# Side-chain changes in a nanobody against translation initiation factor IF-2 subunit beta

A lysine in a loop between two cysteines is the most distinctive residue of this site, which also takes in a short strand and one face of a helix. The target is translation initiation factor IF-2 subunit beta from a Micrarchaeota archaeon, possibly a single domain of it. Every structure and every effect on binding described here comes from computation, not measurement.

Target: MSSANYEALLTRVKEKHSVKTSSGERFEAPVFIIALVGSKTFIKNFEEVAEKLRRPKEFLAKFLFKELATPGALQGRELILHAKLQPRLMQEKLASFITRMVMCKECGKPDTHLEHGGRHVEFIVCEACGARRPAL

Starting nanobody: QVQLVESGGGLVQAGGSLRLSCAASGSISSINQMGWYRQAPGKQREVVATSFIDGSTFYADSVKGRFTISRDNDKNTVDLQMNNLKPEDTADYYCRALILGSLFLWEAYWGQGTQVTVSS

Predicted complex (target, then binder):
Amino acid sequence: MSSANYEALLTRVKEKHSVKTSSGERFEAPVFIIALVGSKTFIKNFEEVAEKLRRPKEFLAKFLFKELATPGALQGRELILHAKLQPRLMQEKLASFITRMVMCKECGKPDTHLEHGGRHVEFIVCEACGARRPAL
Amino acid sequence: QVQLVESGGGLVQAGGSLRLSCAASGSISSINQMGWYRQAPGKQREVVATSFIDGSTFYADSVKGRFTISRDNDKNTVDLQMNNLKPEDTADYYCRALILGSLFLWEAYWGQGTQVTVSS
């Protein structure tokens, strides 16, 4: 998928959002920038997306490896997946990550971060309402 | 545009039951969260129960074991079965849906509310 497709999509989303400002809460989710090179999928802005979601990039990468059943490697600020994956699928998996690992289950808002609760235990902590839950 | 319409509220004796229903209509692509919040006079709006697109649910501690949320993705509805009602459950109950207008824009919508009154 070309970066022009992503930018056109983002422009249409922003235009619709400005028209619907009276509906209440909104969240502009980050997007992956995908390049397909041969038999591999490159997420060019992987670290930036993880940072915007306030998650370690290793945490997001582990989620994707499991969800896609596909090996890969972090390389610089990118993630390389050893399979040719459709860009729409990748964006759907990001939305699934946000649903399961970012959204607060009490107030429904995305303003959360991880905290270590001890050995092998991490908590998703909501900055809006103070709720805490185990990650996974 | 999206509309949420609640129904099922009313007056009930303590120990009784009510079933709330919420239907979403309009230009709906994907509903990430659909659930119930309540606000009693003089209190902040609080979550009661939420059904998430991944099949998980959340219940406030005050309603666990008494309330059951269920979701019908074909009808874009969410129901709340409220059993063993108590006077402290008296509140305006609001439906909330978090809808993905696109994968990049997530927006919450609220219904107008339905009143539940539990008499002692």
């Amino acid at each position: 998928m070309s970066s022009a497709n992503y930018e056109a999509l983002l422009t249409r989303v922003k235009e619709k959002h400005s028209v619907k400002t009276s509906s209440g809460e909104r969240f502009e989710a980050p997007v992956f920038i995908i390049a397909l090179v041969g038999s591999k999928t490159f997420i060019k802005n992987f670290e930036e997306v993880a940072e915007k979601l306030r998650r370690p990039k290793e945490f997001l990468a582990k989620f994707l490896f499991k969800e896609l059943a596909t090996p890969g490697a972090l390389q610089g600020r990118e993630l390389i997946l050893h399979a040719k994956l459709q860009p729409r699928l990748m964006q759907e998996k990001l939305a699934s990550f946000i649903t399961r690992m970012v959204m607060c289950k009490e107030c429904g808002k995305p303003d959360t971060h991880l905290e270590h609760g001890g050995r092998h235990v991490e908590f998703i902590v909501c900055e809006a309402c103070g709720a805490r839950r185990p990650a996974l | 545009q999206v509309q949420l319409v609640e129904s099922g509220g009313g007056l009930v004796q303590a120990g009784g039951s009510l079933r709330l229903s919420c239907a979403a209509s309009g230009s709906i692509s994907s509903i990430n969260q659909m659930g119930w919040y309540r606000q009693a006079p003089g209190k902040q709006r609080e979550v009661v129960a939420t059904s998430f697109i991944d099949g998980s649910t959340f219940y406030a501690d005050s309603v666990k074991g008494r309330f059951t949320i269920s979701r019908d993705n074909d009808k874009n509805t969410v129901d709340l079965q409220m059993n063993n009602l108590k006077p402290e459950d008296t509140a305006d109950y609001y439906c909330r849906a978090l809808i993905l207008g696109s994968l990049f824009l997530w927006e919450a919508y609220w219904g107008q509310g339905t009143q539940v009154t539990v008499s002692s």

Residues are numbered sequentially along each chain, without an antibody numbering scheme. At the start, the binder's CDR3 makes backbone hydrogen bonds with target Glu25, Phe27 and Ala29, while CDR2 and the framework meet the loop around target Lys105. Each trial is compared with the parent, the best design up to that point.

## Trial 1: Phe104 to Leu

Changing CDR3 Phe104 to Leu is predicted to weaken binding. Leucine keeps the backbone hydrogen bond to target Ala29 and the packing on Val31, but loses the ring's contacts with target Leu9 and Leu10. In this parent, that lost hydrophobic surface may outweigh the new contacts between binder Arg96 and target Gly108. Phe104 stays.

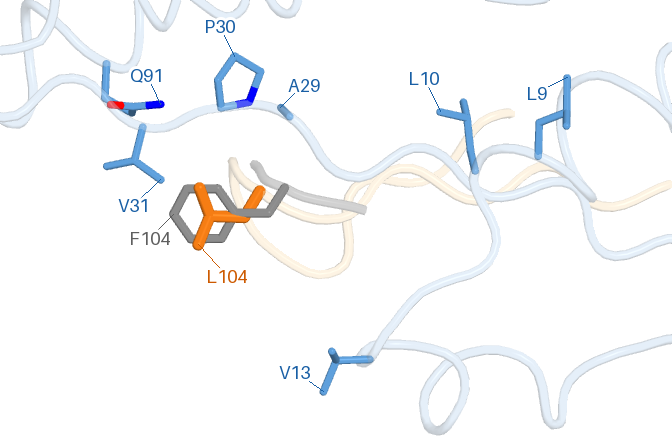
Phe104 to Leu near target Leu9, Leu10, Ala29 and Val31, with the old side chain gray, the new one orange and target residues blue. These views use one predicted model apiece and draw its polar contacts as dashes; the text goes by what most predictions agree on, which may be fewer bonds.

## Trial 2: Phe52 to Trp

With Trp in place of CDR2 Phe52, predicted affinity increases. Phenylalanine rests only on target Lys105, whereas tryptophan spreads across Met103, Cys104, Lys105 and Gly108 and hydrogen bonds to the Lys105 backbone. A broad ring with an NH donor seems well suited to a loop with accessible backbone. Binder Tyr37, Thr50 and Arg96 also gain hydrogen bonds to that backbone, though Phe58 leaves target Lys105. This variant becomes the parent.

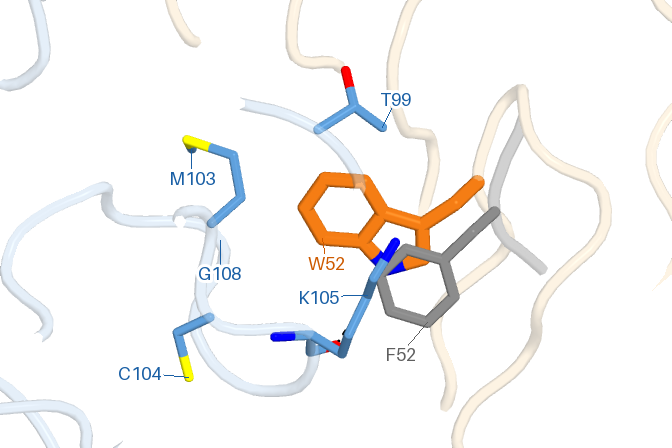
Phe52 to Trp beside target Met103, Cys104, Lys105 and Gly108.

## Trial 3: Leu100 to Arg

Leu100 to Arg, in CDR3, is predicted to be very harmful. The leucine has no stable contact with the target, yet the variant cannot be placed reliably. The contacts do not explain this, and the change is dropped.

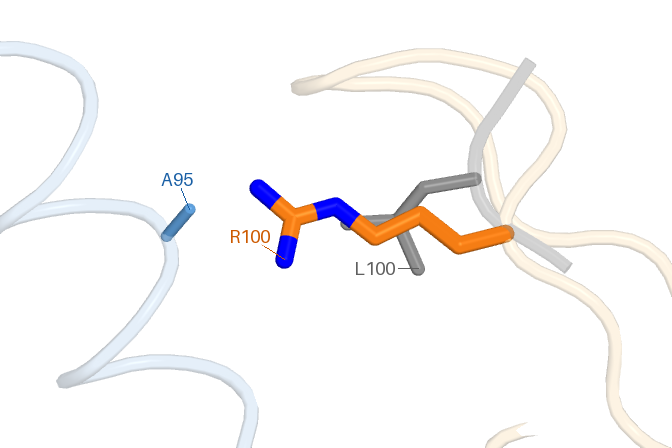
Leu100 to Arg near target Ala95.

## Trial 4: Ile53 to Thr, Arg96 to Gly, Phe104 to Gly, Trp106 to Val

These four changes together are predicted to impair binding severely, leaving no dependable model of the complex. In the parent, CDR2 Ile53 only grazes target Thr99, but the CDR3 residues do much more. Arg96 forms a salt bridge with target Glu25, Phe104 lies against target Val31 and Gln91, and Trp106 covers target Phe27, Ala95, Ile98, Thr99 and Met103. Removing so much side chain plausibly hollows out the interface, although no one change can be blamed. The parent stands.

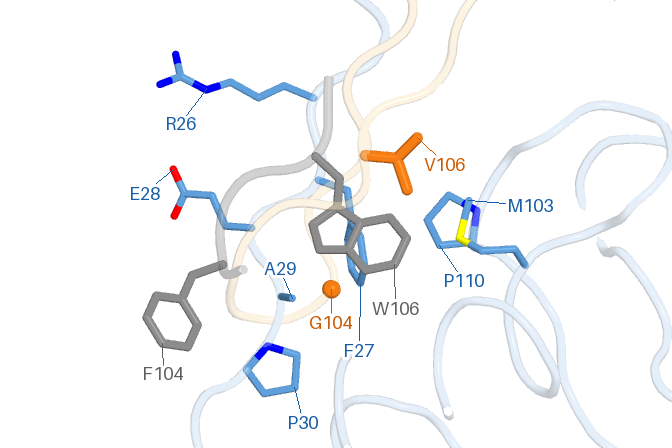
Trp106 to Val and Phe104 to Gly, overlaid on the parent's pose, near target Phe27, Ala29 and Met103.

## Trial 5: Ile53 to Leu, Phe58 to Tyr, Leu98 to Phe, Ala108 to His

Predicted binding is greatly reduced by this set, and the binder's position becomes uncertain. In the parent's CDR2, Ile53 brushes target Thr99 and Phe58 rests on target Glu106. In CDR3, Leu98 lightly meets target Met103 and Gly108, and Ala108 sits against target Glu25, backbone bonded to backbone. Larger rings at 98 and 108 may crowd the interface, but their effects are not separated. None is kept.

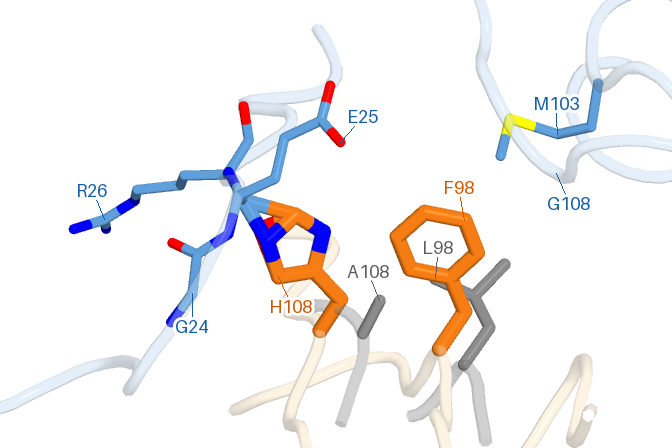
Ala108 to His and Leu98 to Phe near target Glu25, Met103 and Gly108.

## Trial 6: Arg96 to Ala

Replacing CDR3 Arg96 with Ala is predicted to weaken binding sharply. The arginine links two parts of the site, pairing with target Glu25 while hydrogen bonding to the backbone of target Gly108. Alanine has neither the reach nor the charge for this, and no reliable pose emerges. Since the change is made alone, it points to Arg96 as an anchor, and the arginine is retained.

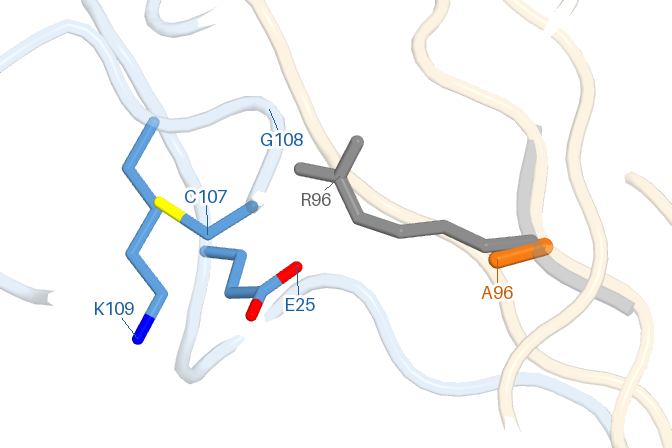
Arg96 to Ala, overlaid on the parent's pose, near target Glu25, Cys107 and Gly108.

## Trial 7: Glu107 to Pro

Predicted affinity decreases steeply when CDR3 Glu107 becomes Pro. The glutamate lies along target Arg26 and forms a salt bridge with it, while proline only skims target Glu25. Binder Tyr37, Trp52 and Phe104 lose contacts too. Proline restricts the backbone and has no amide NH, so it may distort the stretch that pairs with the target's strand. Glu107 remains.

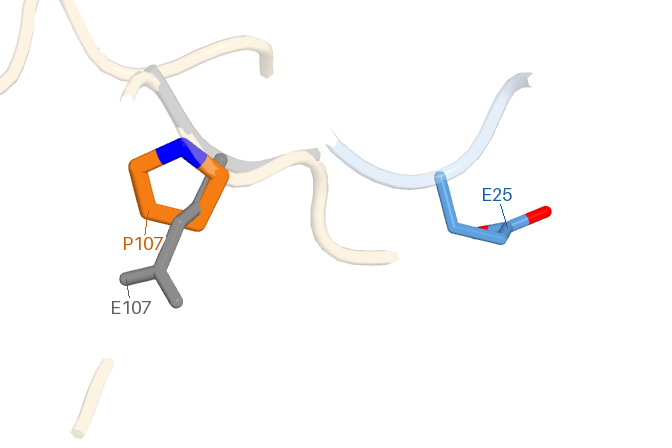
Glu107 to Pro near target Glu25, with the parent overlaid on the new pose.

## Trial 8: Gly101 to Ser

Gly101 to Ser, in CDR3, is predicted to be harmless, with no clear gain. Neither residue keeps contact with the target. Binder Arg96 gains a hydrogen bond to the backbone of target Gly24, and binder Glu107 parts from target Arg26. That salt bridge thus looks dispensable here, which suggests that proline's cost went beyond losing it. The parent keeps Gly101.

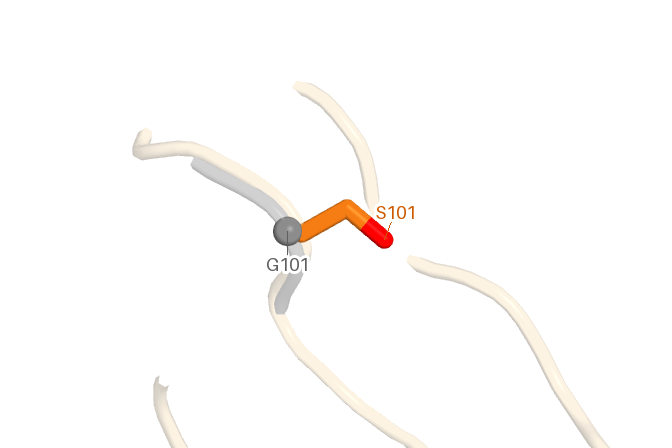
Gly101 to Ser, with the parent overlaid on the new pose and no target residue close enough to draw.

## Trial 9: Gln33 to Met

Swapping CDR1 Gln33 for Met is predicted to improve binding. Glutamine makes no lasting contact in this parent, and methionine only just reaches target Gly108. Binder Arg96 moves its backbone hydrogen bond from target Gly108 to Cys107. A nonpolar side chain may sit more comfortably beside the loop, but such small differences hardly explain the gain. Met33 is carried forward.

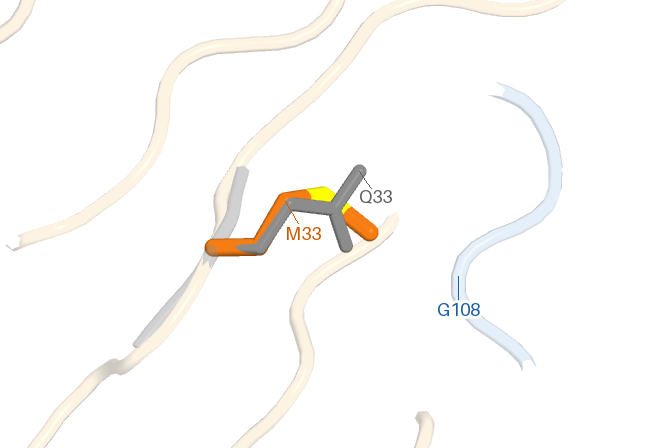
Gln33 to Met beside target Gly108.

## Trial 10: Leu105 to Arg

A change from Leu to Arg at CDR3 position 105 is predicted to be strongly harmful. Leucine lies against target Arg26. Arginine forms a salt bridge with target Glu28, but also brings its positive charge close to Arg26. The binder shifts, making some new contacts while its Phe104 loses the backbone bond to target Ala29 and its Leu103 leaves target Gln91 and Glu92. Charge repulsion is a likely cause, and the change is discarded.

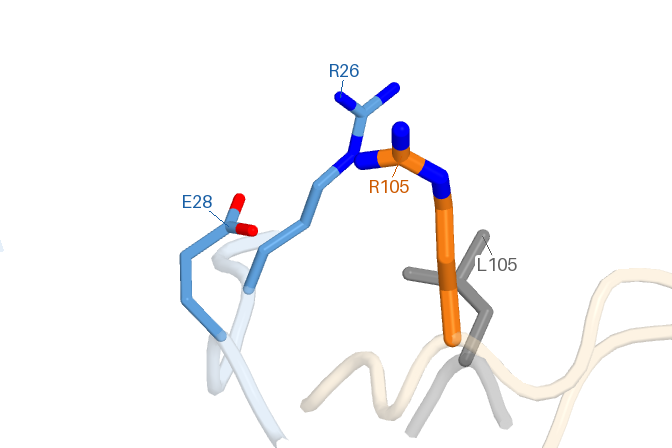
Leu105 to Arg near target Arg26 and Glu28, with the parent overlaid on the new pose.

## Trial 11: Ser56 to Arg

With Arg replacing CDR2 Ser56, predicted binding is much reduced. The small serine hydrogen bonds to target Lys105, and the variant has no trustworthy pose. A long, positive side chain probably fits poorly next to that lysine. Ser56 stays.

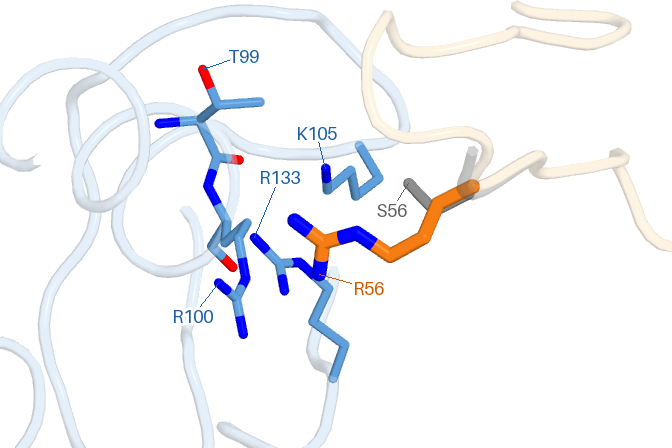
Ser56 to Arg, overlaid on the parent's pose, near target Arg100, Lys105 and Arg133.

## Trial 12: Asn32 to Ser, Trp52 to Glu, Phe58 to Lys, Glu107 to Gln

This combination is predicted to impair binding heavily and yields no convincing complex. It alters the hydrogen bond from CDR1 Asn32 to target Thr99, removes the charge facing target Arg26, and takes both CDR2 rings off the Lys105 loop. Glu52 and Lys58 might seem to complement target Lys105 and Glu106, but lost aromatic packing could outweigh any such pairing. The individual effects are unknown, and the parent is kept.

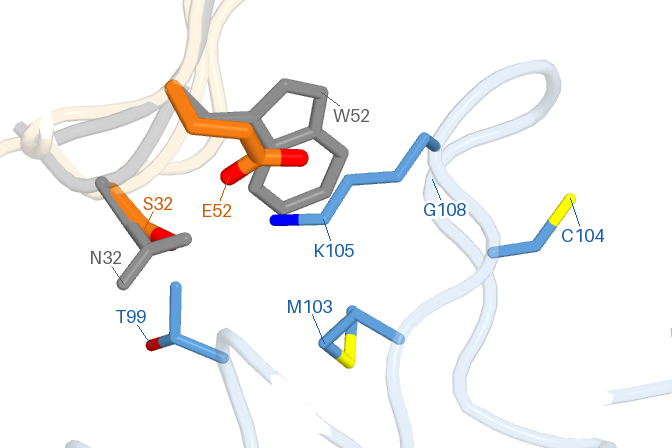
Trp52 to Glu and Asn32 to Ser, overlaid on the parent's pose, near target Thr99, Met103 and Lys105.

## Trial 13: Ile53 to Tyr

Ile53 to Tyr, in CDR2, is predicted to weaken binding. Isoleucine makes marginal contact with target Thr99, and the larger tyrosine holds no contact at all. So small a loss does not readily account for the result. Ile53 is retained.

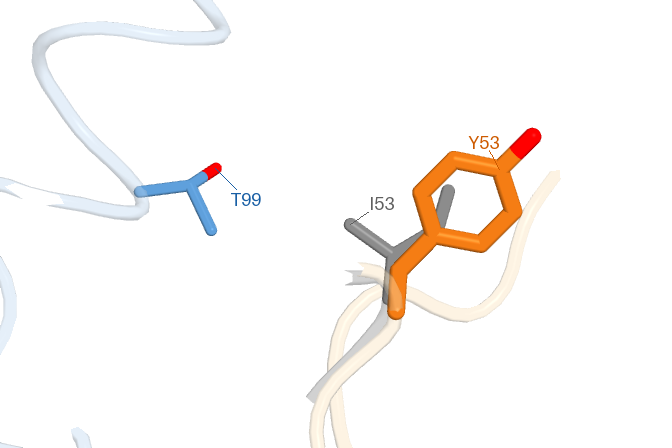
Ile53 to Tyr near target Thr99.

## Trial 14: Leu100 to Arg, Ser102 to Gly, Phe104 to Leu, Leu105 to Ile

Together, these CDR3 changes are predicted to strengthen binding. Binder Arg100 forms a salt bridge with target Glu92, where leucine made no contact. Position 102 stays clear of the target. Leu104 keeps the backbone bond to target Ala29 and extends its packing from Val31 to Ala29, Leu94 and Ala95. Ile105 spans target Arg26 and Glu28 without adding charge. Binder Leu98 gains packing on target Met103, while binder Leu103 and Trp106 give up target Glu92 and Thr99, respectively.

Arg100 and Leu104 were each predicted to be harmful alone in earlier parents, so their effects appear to depend on context. Glycine may let the loop settle differently, but no change can be credited separately. All four enter the parent.

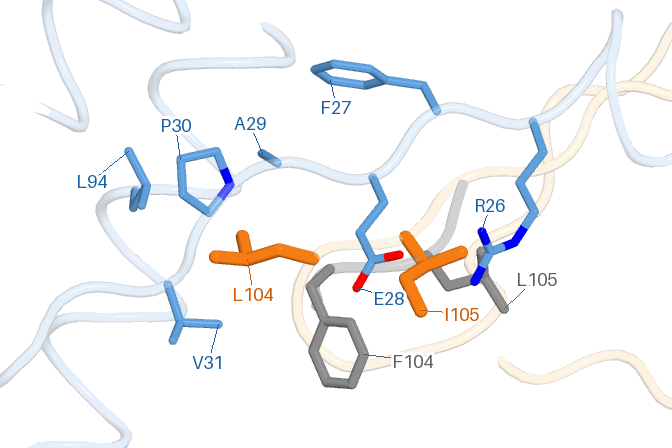
Phe104 to Leu and Leu105 to Ile near target Arg26, Glu28, Ala29, Val31 and Leu94.

## Trial 15: Asp54 to Glu

Predicted binding is essentially unchanged when CDR2 Asp54 becomes Glu. Both acids rest on target Arg100 and form a salt bridge with target Lys105, so either length seems to serve. Binder Ser56 loses its hydrogen bond to that lysine without evident cost, suggesting that the trouble with Arg56 was its bulk or charge. Asp54 stays.

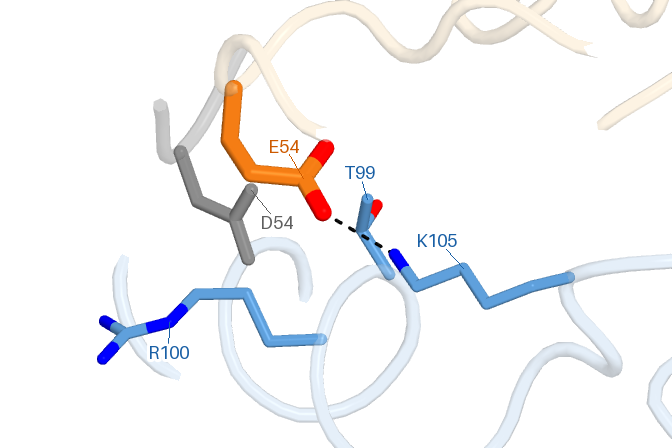
Asp54 to Glu near target Arg100 and Lys105.

## Trial 16: Ile53 to Gly, Arg96 to Ser, Leu103 to Arg, Tyr109 to Lys

Predicted affinity decreases markedly with these changes, and the pose is unresolved. In the parent, CDR2 Ile53 and CDR3 Tyr109 only graze target Thr99 and Lys20, respectively, while Leu103 lies on target Val31 and Gln91. Losing the salt bridge from binder Arg96 to target Glu25 could be enough, given the alanine result, though the other changes may contribute. The set is dropped.

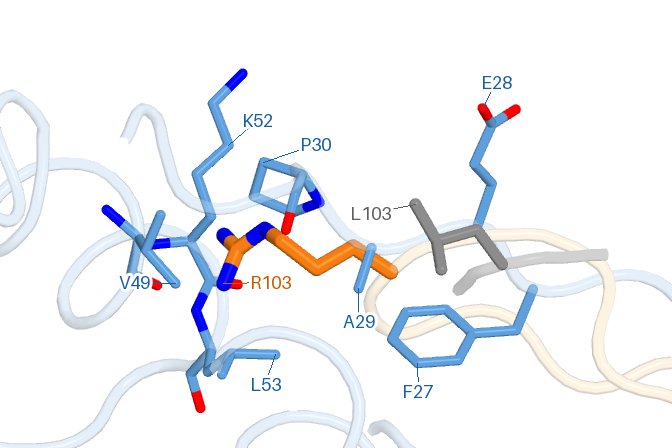
Leu103 to Arg, overlaid on the parent's pose, near target Phe27, Glu28, Ala29 and Pro30.

## Trial 17: Tyr109 to Phe

Tyr109 to Phe, at the end of CDR3, is predicted to be harmless but no better. Removing the hydroxyl ends a faint contact with target Lys20, which apparently contributes little. The parent keeps its tyrosine.

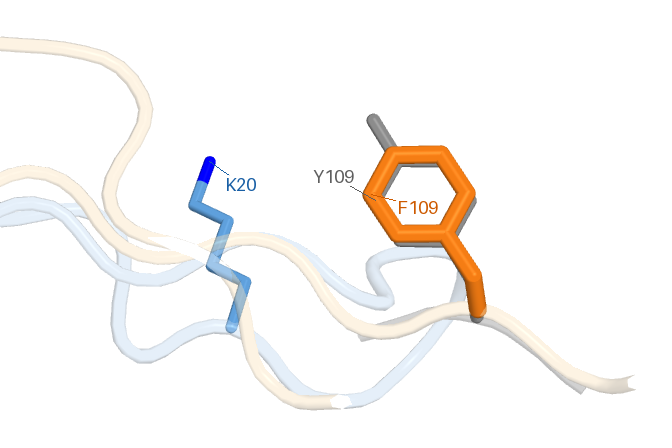
Tyr109 to Phe near target Lys20.

## Trial 18: Ser56 to Pro, Arg96 to Ser, Leu98 to Pro, Leu104 to Met

This set is predicted to be highly harmful, and no credible pose is found. It replaces binder residues that meet target Lys105 (Ser56), Glu25 (Arg96), Met103 (Leu98) and the patch around Val31 (Leu104). The missing arginine is again a suspect, and the prolines may strain CDR2 and CDR3, but the causes cannot be separated. The parent stands.

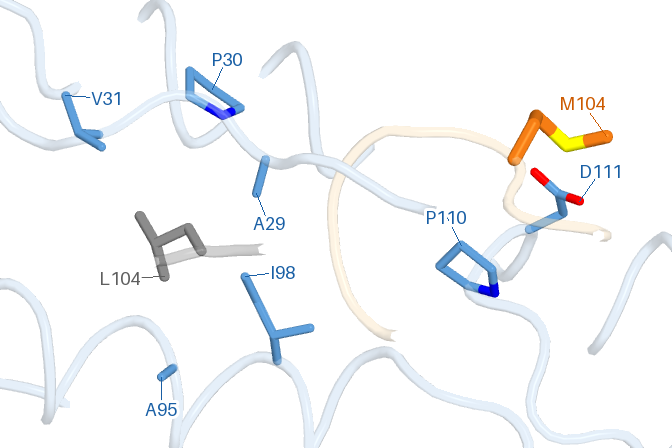
Leu104 to Met, overlaid on the parent's pose, near target Ala29, Val31, Ala95 and Ile98.

## The resulting design

The best design is that of trial 14, carrying Met33, Trp52, Arg100, Gly102, Leu104 and Ile105. Its predicted binding is greatly improved over the start, and its interface is modelled with confidence.

Final nanobody: QVQLVESGGGLVQAGGSLRLSCAASGSISSINMMGWYRQAPGKQREVVATSWIDGSTFYADSVKGRFTISRDNDKNTVDLQMNNLKPEDTADYYCRALIRGGLLIWEAYWGQGTQVTVSS

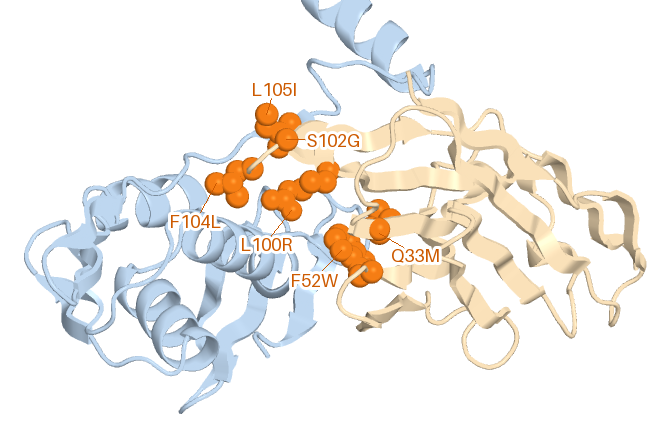
The final complex, with the target pale blue, the binder pale orange and side chains that differ from the start as orange spheres.

## What this target wants from a binder

The predictions favor a CDR3 that runs along the target's strand, with backbone hydrogen bonds from binder positions 104, 106 and 108 to target Ala29, Phe27 and Glu25. Binder Trp106 covers the hydrophobic surface of target Phe27, Ala95, Ile98 and Met103, although it is never changed alone. Position 104 suits a hydrophobic side chain, Phe or Leu depending on context, and position 105 an uncharged aliphatic one.

At the target's Lys105 loop, they favor tryptophan at binder position 52, an acid at 54 and a small residue at 56, with Met preferred to Gln at 33. Binder Arg96, paired with target Glu25, is the best supported charged anchor. Binder Arg100, paired with target Glu92, is favored only alongside the neighbouring CDR3 changes.

The predictions argue against shortening binder Arg96, placing proline at 107 or tyrosine at 53, and putting arginine at 56 or 105, where the target already presents a positive charge.